# Reshaping a minibinder for a HicB family protein

Our target is a HicB family protein from Hyphomicrobiales, possibly a single domain of it: MAKHYVLALLHKEDGAYGISFPDYPGVISGGTTFNDAVNRGANTLVFHLQSLAEDGLEIQLPRDAPEDAIAEMTEEEFANAMPALIEIDFPGKSVRVNVSIEEGLLGQIDNAARMTGESRSAFLARAARERLRA

We start from this 83-residue minibinder: SKEEKMLKLAEKILKIVKDEEVKEKMEELFELLKEKPPPEYIIAYILALEQIEEAVKEGKANLALFLVKAMIKKQKKVKEKEQ

Predicted structure:
Amino acid sequence: MAKHYVLALLHKEDGAYGISFPDYPGVISGGTTFNDAVNRGANTLVFHLQSLAEDGLEIQLPRDAPEDAIAEMTEEEFANAMPALIEIDFPGKSVRVNVSIEEGLLGQIDNAARMTGESRSAFLARAARERLRA
Amino acid sequence: SKEEKMLKLAEKILKIVKDEEVKEKMEELFELLKEKPPPEYIIAYILALEQIEEAVKEGKANLALFLVKAMIKKQKKVKEKEQ
């Protein structure tokens, strides 16, 4: 895994704090405090990158020129956002592995993955990450 | 499919939302999402919708409203670029 600093835009609006990432335009998050928004935003981005990797989609590195993202902002966006650089652990390259799993459990895994729109690999990787954090 | 999951999640949120302003904006968002986003946006939108569902269940109407409005703005920009 490689650490990169990613430009984030922080917003405050009516008792909510939002965060977005110009280089990953579909990724948004928020919280009831700035700290909450940043922590949840970072986790959301990491999960998004991991999900792209599990689906075999290309993961783009952030631009090494945050001023370019700022220049793309409208005047309203620029006036209402606080830029921040957030450290993100980008997922490593996927490696094919072979595992043996009891067939009943595998059926439960596949059903659960389908309910959340995940591949089998994505479900297993997410479960392992959650376990490793415990 | 992930698109089906996205739409089902939005519909689930509409069934549980109590705040009228959040409900109105969720209805607007739901209609926008019927015009399929690019594949790279769908994963991010599912994550955003999960956060909206959580905010609604926890009674954090202002956060839910912010996130719904943010998704509306993002999807509208995507549609403008396609035109």
């Amino acid at each position: 895994m490689a650490k990169h600093y990613v430009l984030a835009l922080l917003h405050k609006e009516d008792g909510a704090y939002g965060i977005s990432f110009p280089d990953y335009p579909g990724v948004i998050s928020g919280g009831t405090t700035f700290n909450d928004a940043v922590n949840r935003g970072a986790n959301t981005l990491v999960f998004h990158l991991q999900s792209l990797a599990e689906d075999g989609l290309e993961i783009q590195l952030p631009r090494d020129a945050p001023e370019d993202a700022i220049a793309e902002m409208t005047e309203e966006e620029f006036a209402n956002a606080m830029p921040a650089l957030i450290e993100i652990d980008f997922p490593g390259k996927s490696v094919r592995v072979n595992v043996s799993i009891e067939e009943g459990l595998l059926g439960q895994i596949d059903n659960a993955a389908r309910m959340t729109g995940e591949s089998r690999s994505a479900f297993l990787a997410r479960a392992a990450r959650e376990r490793l954090r415990a | 499919s992930k698109e089906e999951k996205m739409l089902k999640l939005a519909e689930k949120i509409l069934k549980i939302v109590k705040d009228e302003e959040v409900k109105e904006k969720m209805e607007e968002l739901f209609e926008l999402l019927k015009e399929k986003p690019p594949p790279e946006y769908i994963i991010a939108y599912i994550l955003a919708l999960e956060q909206i569902e959580e905010a609604v269940k926890e009674g954090k109407a202002n956060l839910a409203l912010f996130l719904v409005k943010a998704m509306i703005k993002k999807q509208k920009k995507v549609k403008e670029k396609e035109q």

On one side of the target's site are strands and loops, including E13, D14 and the stretch from P25 to G31. On the other are helices bearing R40, T44, F47 and H48. The binder meets this surface mainly with its third and fourth helices.

Every structure and binding effect we discuss is a computed prediction, not a measurement. We compare each design with the best so far, which we call the working design. Swaps always refer to the binder, and target residues are identified as such.

## K5→M + L63→R + F66→Y

With K5→M + L63→R + F66→Y, predicted binding is weaker. In helix 4, R63 still covers target G30 and G31, but brings a positive charge near target R40. Y66 loses the phenylalanine's contact with target H11 and A16, while position 5 is peripheral. Repulsion is a plausible cause, though we cannot separate the swaps. We keep the starting sequence.

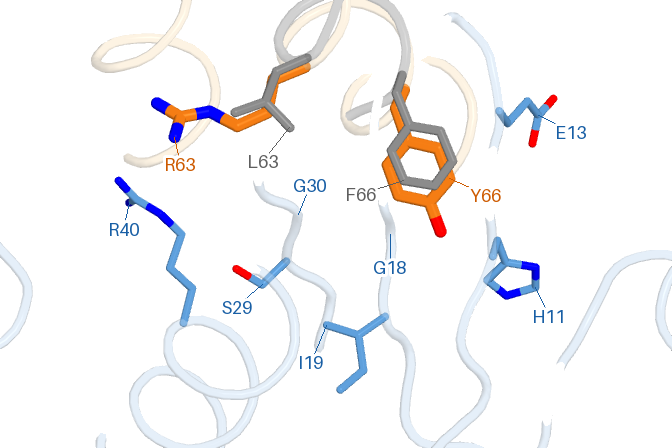
F66→Y and L63→R near target H11, E13, G30 and R40, with old side chains gray, new ones orange and target residues blue. The close-ups each come from a single predicted structure, whose polar contacts are dashed; only those that persist from model to model count as bonds in the text.

## L63→M

L63→M alone is expected to give a much weaker binder. Leucine rests on target G30 and G31, where the absence of side chains exposes the strand's backbone. With methionine, the complex cannot be modelled reliably. Perhaps this flat patch prefers a compact, branched side chain to a long, flexible one. L63 stays.

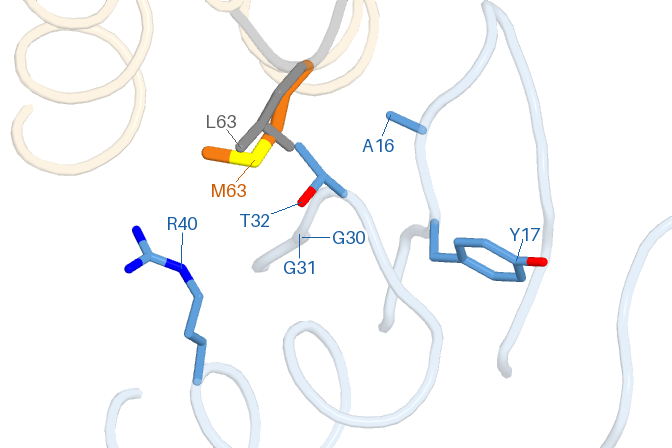
L63→M with target A16, G30, G31 and R40.

## Y41→Q + F66→A

Predicted binding is stronger with Y41→Q + F66→A. In helix 3, Q41 keeps the tyrosine's contact with target P25 but lets go of G26. F66 lay across target H11, E13, A16 and G18, whereas alanine only grazes that region. Meanwhile, binder N62 and L65 settle against target D14, and L63 reaches target A16. Removing the ring may let helix 4 sit closer, though either swap could be responsible. This becomes the working design.

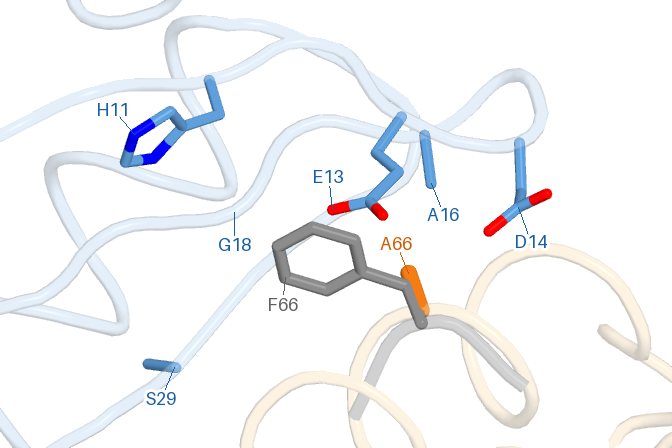
F66→A beside target H11, E13, D14, A16 and G18.

## L47→M + L65→S

L47→M + L65→S makes predicted binding much weaker. In helix 3, M47 touches target T44, F47 and H48, just as leucine did. In helix 4, S65 trades nonpolar contact with target D14 for a hydrogen bond. These contacts hardly explain so large a loss, although leucine's shape may matter at either position. We keep both leucines.

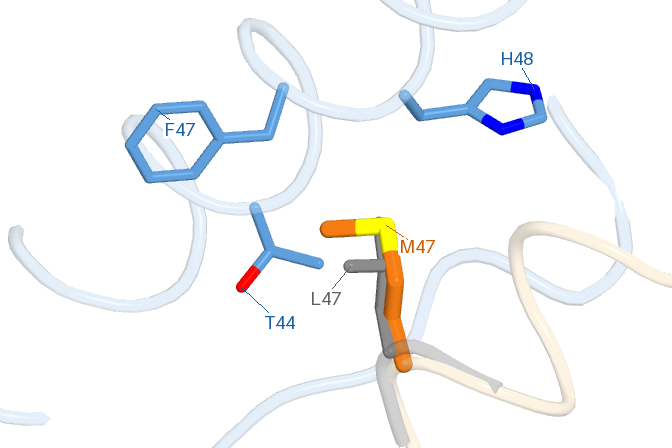
L47→M against target T44, F47 and H48.

## Q51→E + L67→I + Q75→R

We expect a weaker binder from Q51→E + L67→I + Q75→R. Q51, in helix 3, hydrogen-bonds to target S29 and the backbone of target I28. Glutamate gains a salt bridge with target R40 and a bond to T44, but loses the backbone bond, consistent with its lack of a donor. I67 adds target G30 to its S29 contact, and position 75 stays off the interface. The cause is unresolved, and no swap is kept.

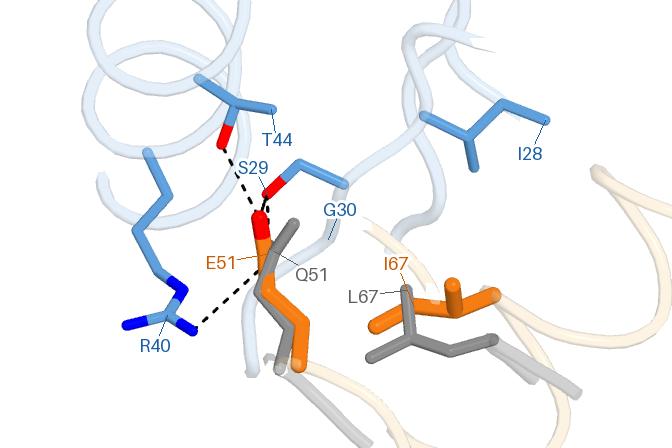
Q51→E and L67→I with target I28, S29, G30, R40 and T44.

## Q51→F

For Q51→F, predicted binding is far weaker, and no trustworthy bound arrangement emerges. Phenylalanine cannot replace glutamine's hydrogen bonds to target I28 and S29. Its ring probably crowds the strand while leaving polar groups without partners. Q51 stays.

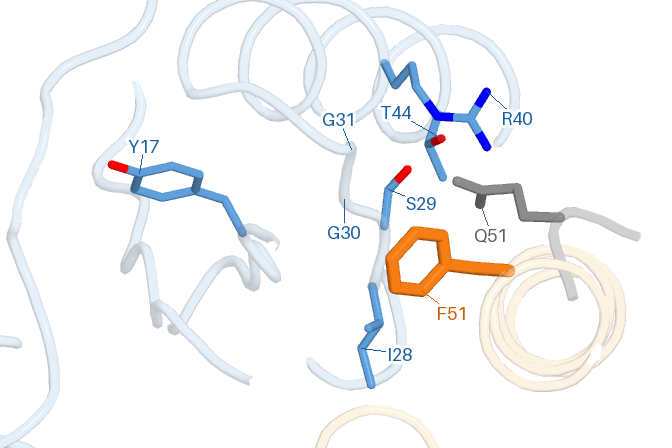
Q51→F near target I28, S29, R40 and T44.

## L63→M, alongside Q41 and A66

On the current working design, L63→M is expected to give a weaker binder. This time we can inspect a complex: methionine covers target G30 and G31 and reaches R40, but gives up A16. Two backgrounds now favor leucine, which suggests that shape matters here as well as nonpolar character. We retain it.

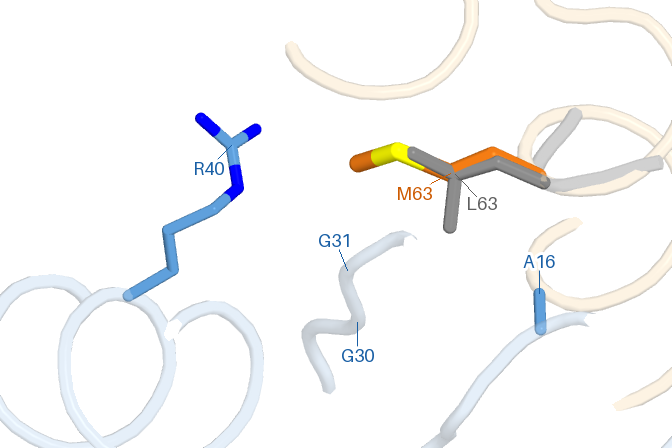
L63→M among target A16, G30, G31 and R40.

## E40→S + E54→P + K73→E

Predicted binding is much weaker after E40→S + E54→P + K73→E, and the binder's placement becomes uncertain. Binder E40 only brushed target H48 and L52, but E54 formed a salt bridge with target R40. Proline removes that charge and may distort helix 3. Position 73 also turns negative near target E77. Any of these could contribute, and none is carried forward.

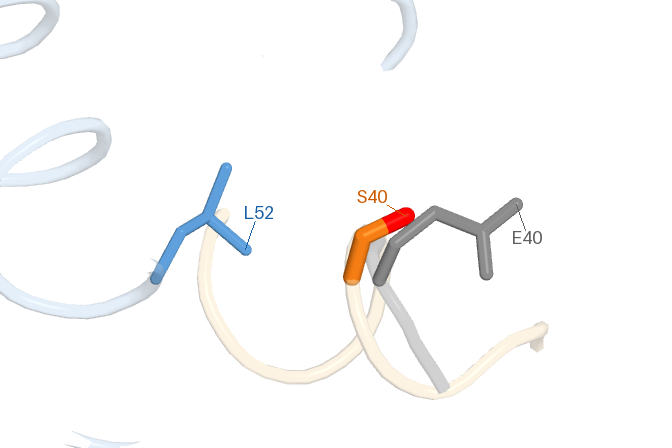
E40→S near target L52.

## I43→S

I43→S is expected to make a stronger binder. The isoleucine, in helix 3, leaned on target H48, S51 and L52. Serine instead hydrogen-bonds to that histidine. Binder A44 now reaches target H48 too, Q51 bonds to target T44, and M71 meets target I28. A small polar residue seems to let its neighbors seat better. We adopt this as the working design.

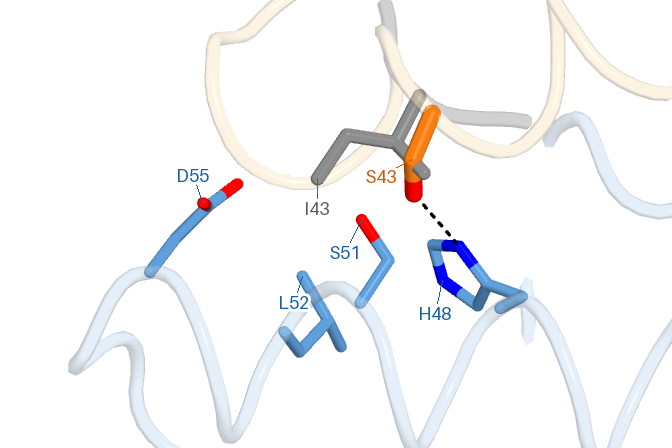
I43→S beside target H48, S51, L52 and D55.

## A44→G + L67→I

With A44→G + L67→I, we expect a weaker binder. Alanine's methyl group touched target G26, V27 and H48, and glycine retains only glancing contact. I67 again extends to target G30. Elsewhere, binder E54 loses its salt bridge and L63 leaves target A16. A small shift in seating may be responsible, but we cannot assign it to one swap. Neither is kept.

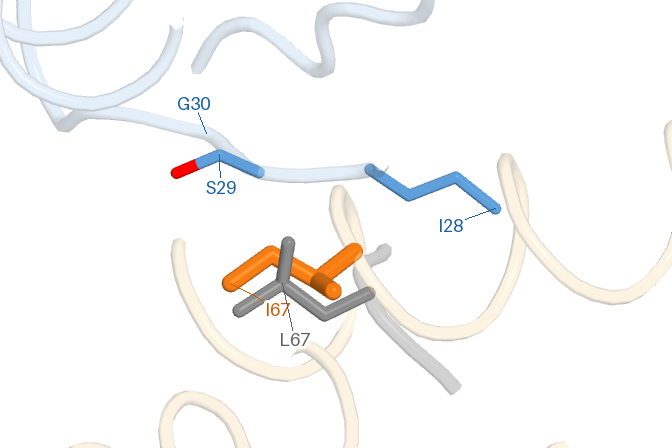
L67→I with target I28, S29 and G30.

## E54→A

Predicted binding is weaker for E54→A. Alanine cannot form the salt bridge to target R40, and binder K60 now lies near that arginine, positive beside positive. Since this swap comes alone, we have good reason to think the acid helps in this background. E54 stays.

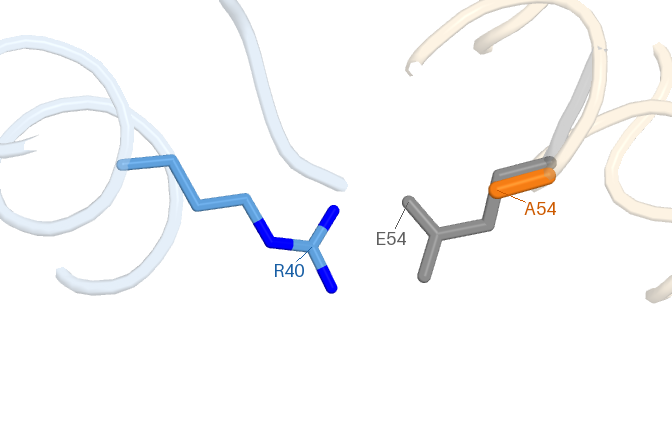
E54→A near target R40.

## E40→D + L67→I + A70→P

E40→D + L67→I + A70→P leaves predicted binding about the same. D40 remains at the fringe, I67 touches target S29 and G30, and P70, in helix 4, meets target I28 as alanine did. Nearby binder residues gain contact with target E13, while contacts with target A16 and D14 fade. Gains and losses may cancel, and the working design stands.

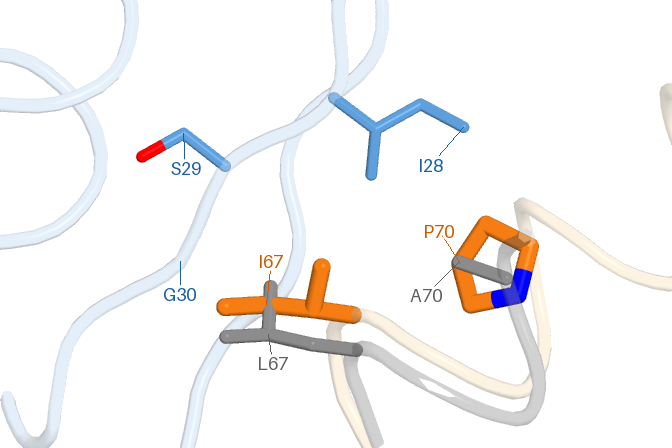
L67→I and A70→P along target I28, S29 and G30.

## E53→L + A70→P + K74→V

We expect a stronger binder from E53→L + A70→P + K74→V. Position 53 has no lasting target contact before or after. P70 stays against target I28, and position 74 moves from I28 to target P25, with valine offering a compact nonpolar partner for that ring. Binder L67 gains target I28, while A66 and K69 gain target E13.

The hydrogen bonds from binder S43 to target H48 and from Q51 to target T44 disappear. Better nonpolar fit may outweigh them, though no swap is isolated. All three enter the working design.

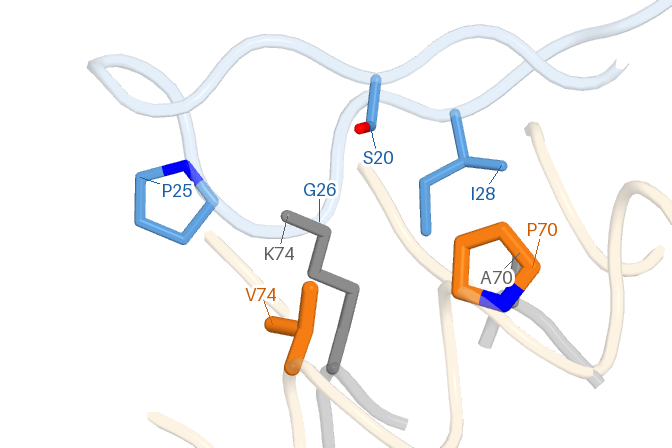
K74→V and A70→P near target P25, G26 and I28.

## Q41→Y + V74→Q

Q41→Y + V74→Q gives weaker predicted binding. The restored tyrosine touches target P25, as glutamine did. Q74 keeps P25, adds target I28 and hydrogen-bonds to the backbone of target G26. The added contacts do not explain the loss, although burying a polar amide may carry a cost. We stay with Q41 and V74.

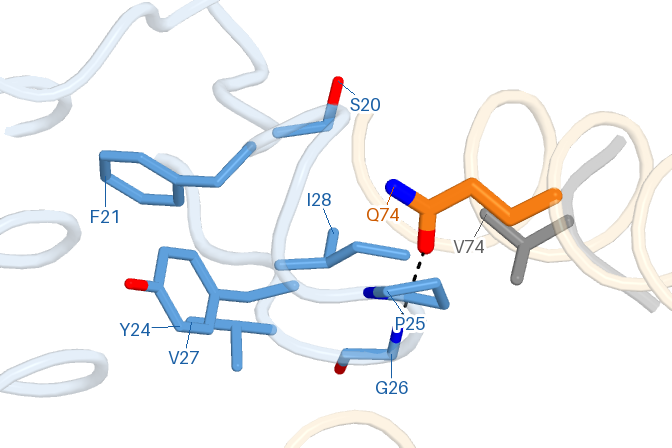
V74→Q beside target P25, G26, V27 and I28.

## Y45→Q + N62→D + K69→L

The design with Y45→Q + N62→D + K69→L is expected to be a weaker binder. Q45 loosens the tyrosine's contact with target G26. N62 hydrogen-bonded to the backbone of target D14; aspartate bonds to G15 instead and puts a negative charge near D14. L69 still touches target E13 but forfeits lysine's salt bridge. Both charge changes look unsuited to this acidic patch, and we keep none of the three.

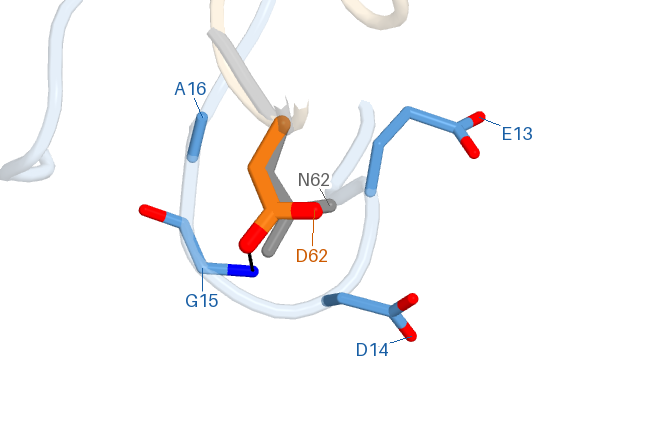
N62→D with target E13, D14, G15 and A16.

## A44→G + N62→A + E80→K

Predicted binding is essentially unchanged by A44→G + N62→A + E80→K. G44 gives up target G26 and V27 but makes a backbone hydrogen bond to target H48. A62 loses the bond to target D14 and rests against G15, while position 80 remains off the interface. New hydrogen bonds from binder K2, S43 and Q51 may compensate. The working design stays.

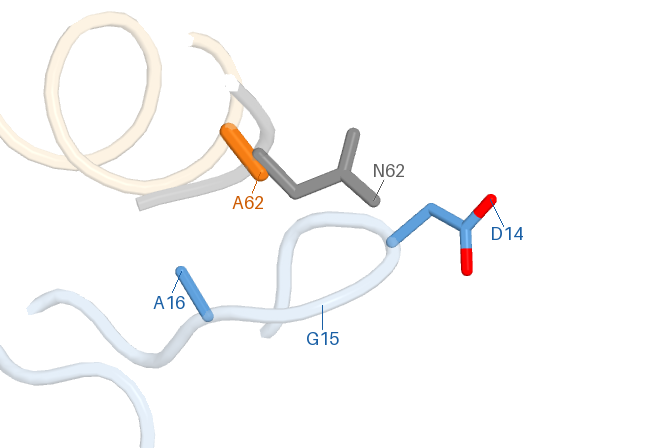
N62→A near target D14, G15 and A16.

## A44→G + Q51→E

A44→G + Q51→E is expected to bind about as well as the working design. G44 again bonds to target H48. E51 loses the backbone bond to target I28, keeps S29, adds T44 and turns a hydrogen bond with target R40 into a salt bridge. Glutamate, then, can be accommodated in this company, but the pair offers no advantage and is not kept.

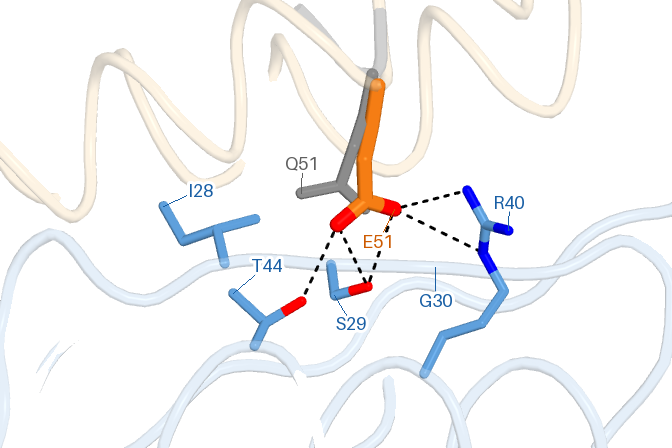
Q51→E with target I28, S29, R40 and T44.

## N62→A

On its own, N62→A makes little difference to predicted binding. Alanine exchanges the hydrogen bond to target D14 for contact with target G15, so that bond appears dispensable. If aspartate hurt here earlier, its charge is a likelier reason than the missing bond. N62 stays.

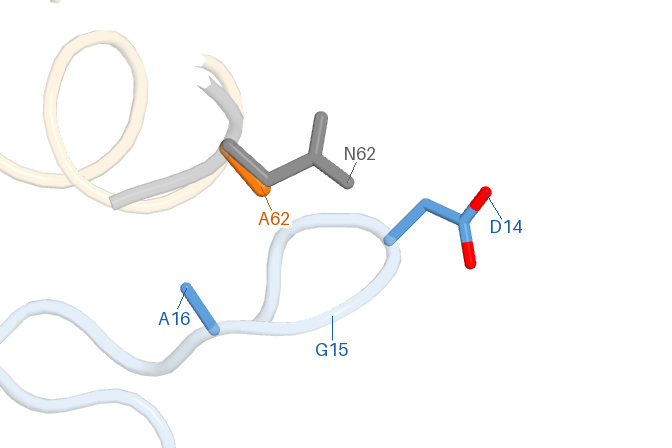
N62→A beside target D14, G15 and A16.

## P39→K

With P39→K, predicted binding holds about level. Neither residue, at the start of helix 3, has a persistent target contact. The salt bridge between binder E54 and target R40 reappears without a clear benefit, so its value may depend on the background. We keep P39.

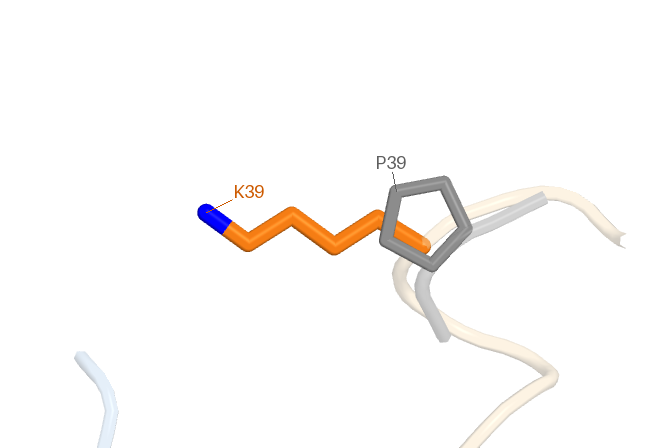
P39→K, with no target residue close enough to be drawn.

## What this target wants from a binder

The best design overall carries Y41→Q + I43→S + E53→L + F66→A + A70→P + K74→V. Its predicted binding is much stronger than the start's, and its interface is modelled with confidence.

Its sequence is: SKEEKMLKLAEKILKIVKDEEVKEKMEELFELLKEKPPPEQISAYILALEQILEAVKEGKANLALALVKPMIKVQKKVKEKEQ

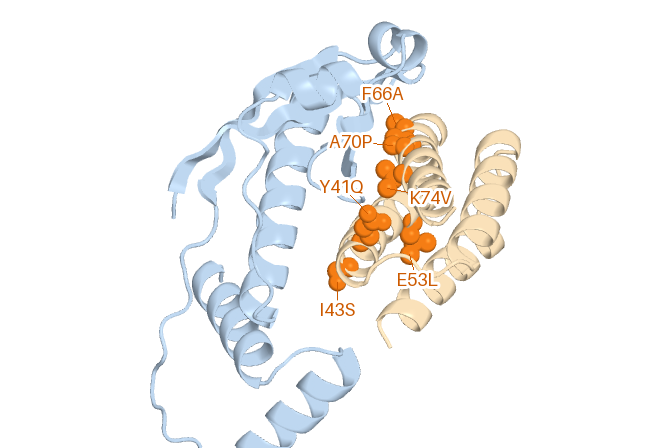
The final complex, with the target pale blue, the binder pale orange and side chains that differ from the start as orange spheres.

The predictions favor a polar anchor flanked by nonpolar side chains. Binder Q51 hydrogen-bonds to target S29, R40 and the backbone of I28. On one side, L47 lies against target T44, F47 and H48. On the other, L63 covers target A16, G30 and G31. Binder L67, P70 and M71 gather around target I28, and V74 meets target P25, although these last positions are never changed singly.

They also favor modest size at the edges. Serine beats isoleucine at binder position 43, even though its hydrogen bond does not persist. Q41 and A66 together beat the original aromatic pair.

Complementary charges complete the modelled interface: binder K2 with target D55, K69 with target E13, and K77 with target E77. Glutamate at binder position 54 beats alanine, although its bridge to target R40 comes and goes. Positions 39 and 62 tolerate lysine and alanine, respectively.

The clearest things to avoid are phenylalanine at 51, methionine at 63 and alanine at 54. Combined swaps also caution against proline at 54, replacing L47 and L65 together, and placing like charges near target R40 or D14. Overall, the predictions favor side chains whose shape and charge suit their neighbors, and an extra contact alone is no guarantee of a gain.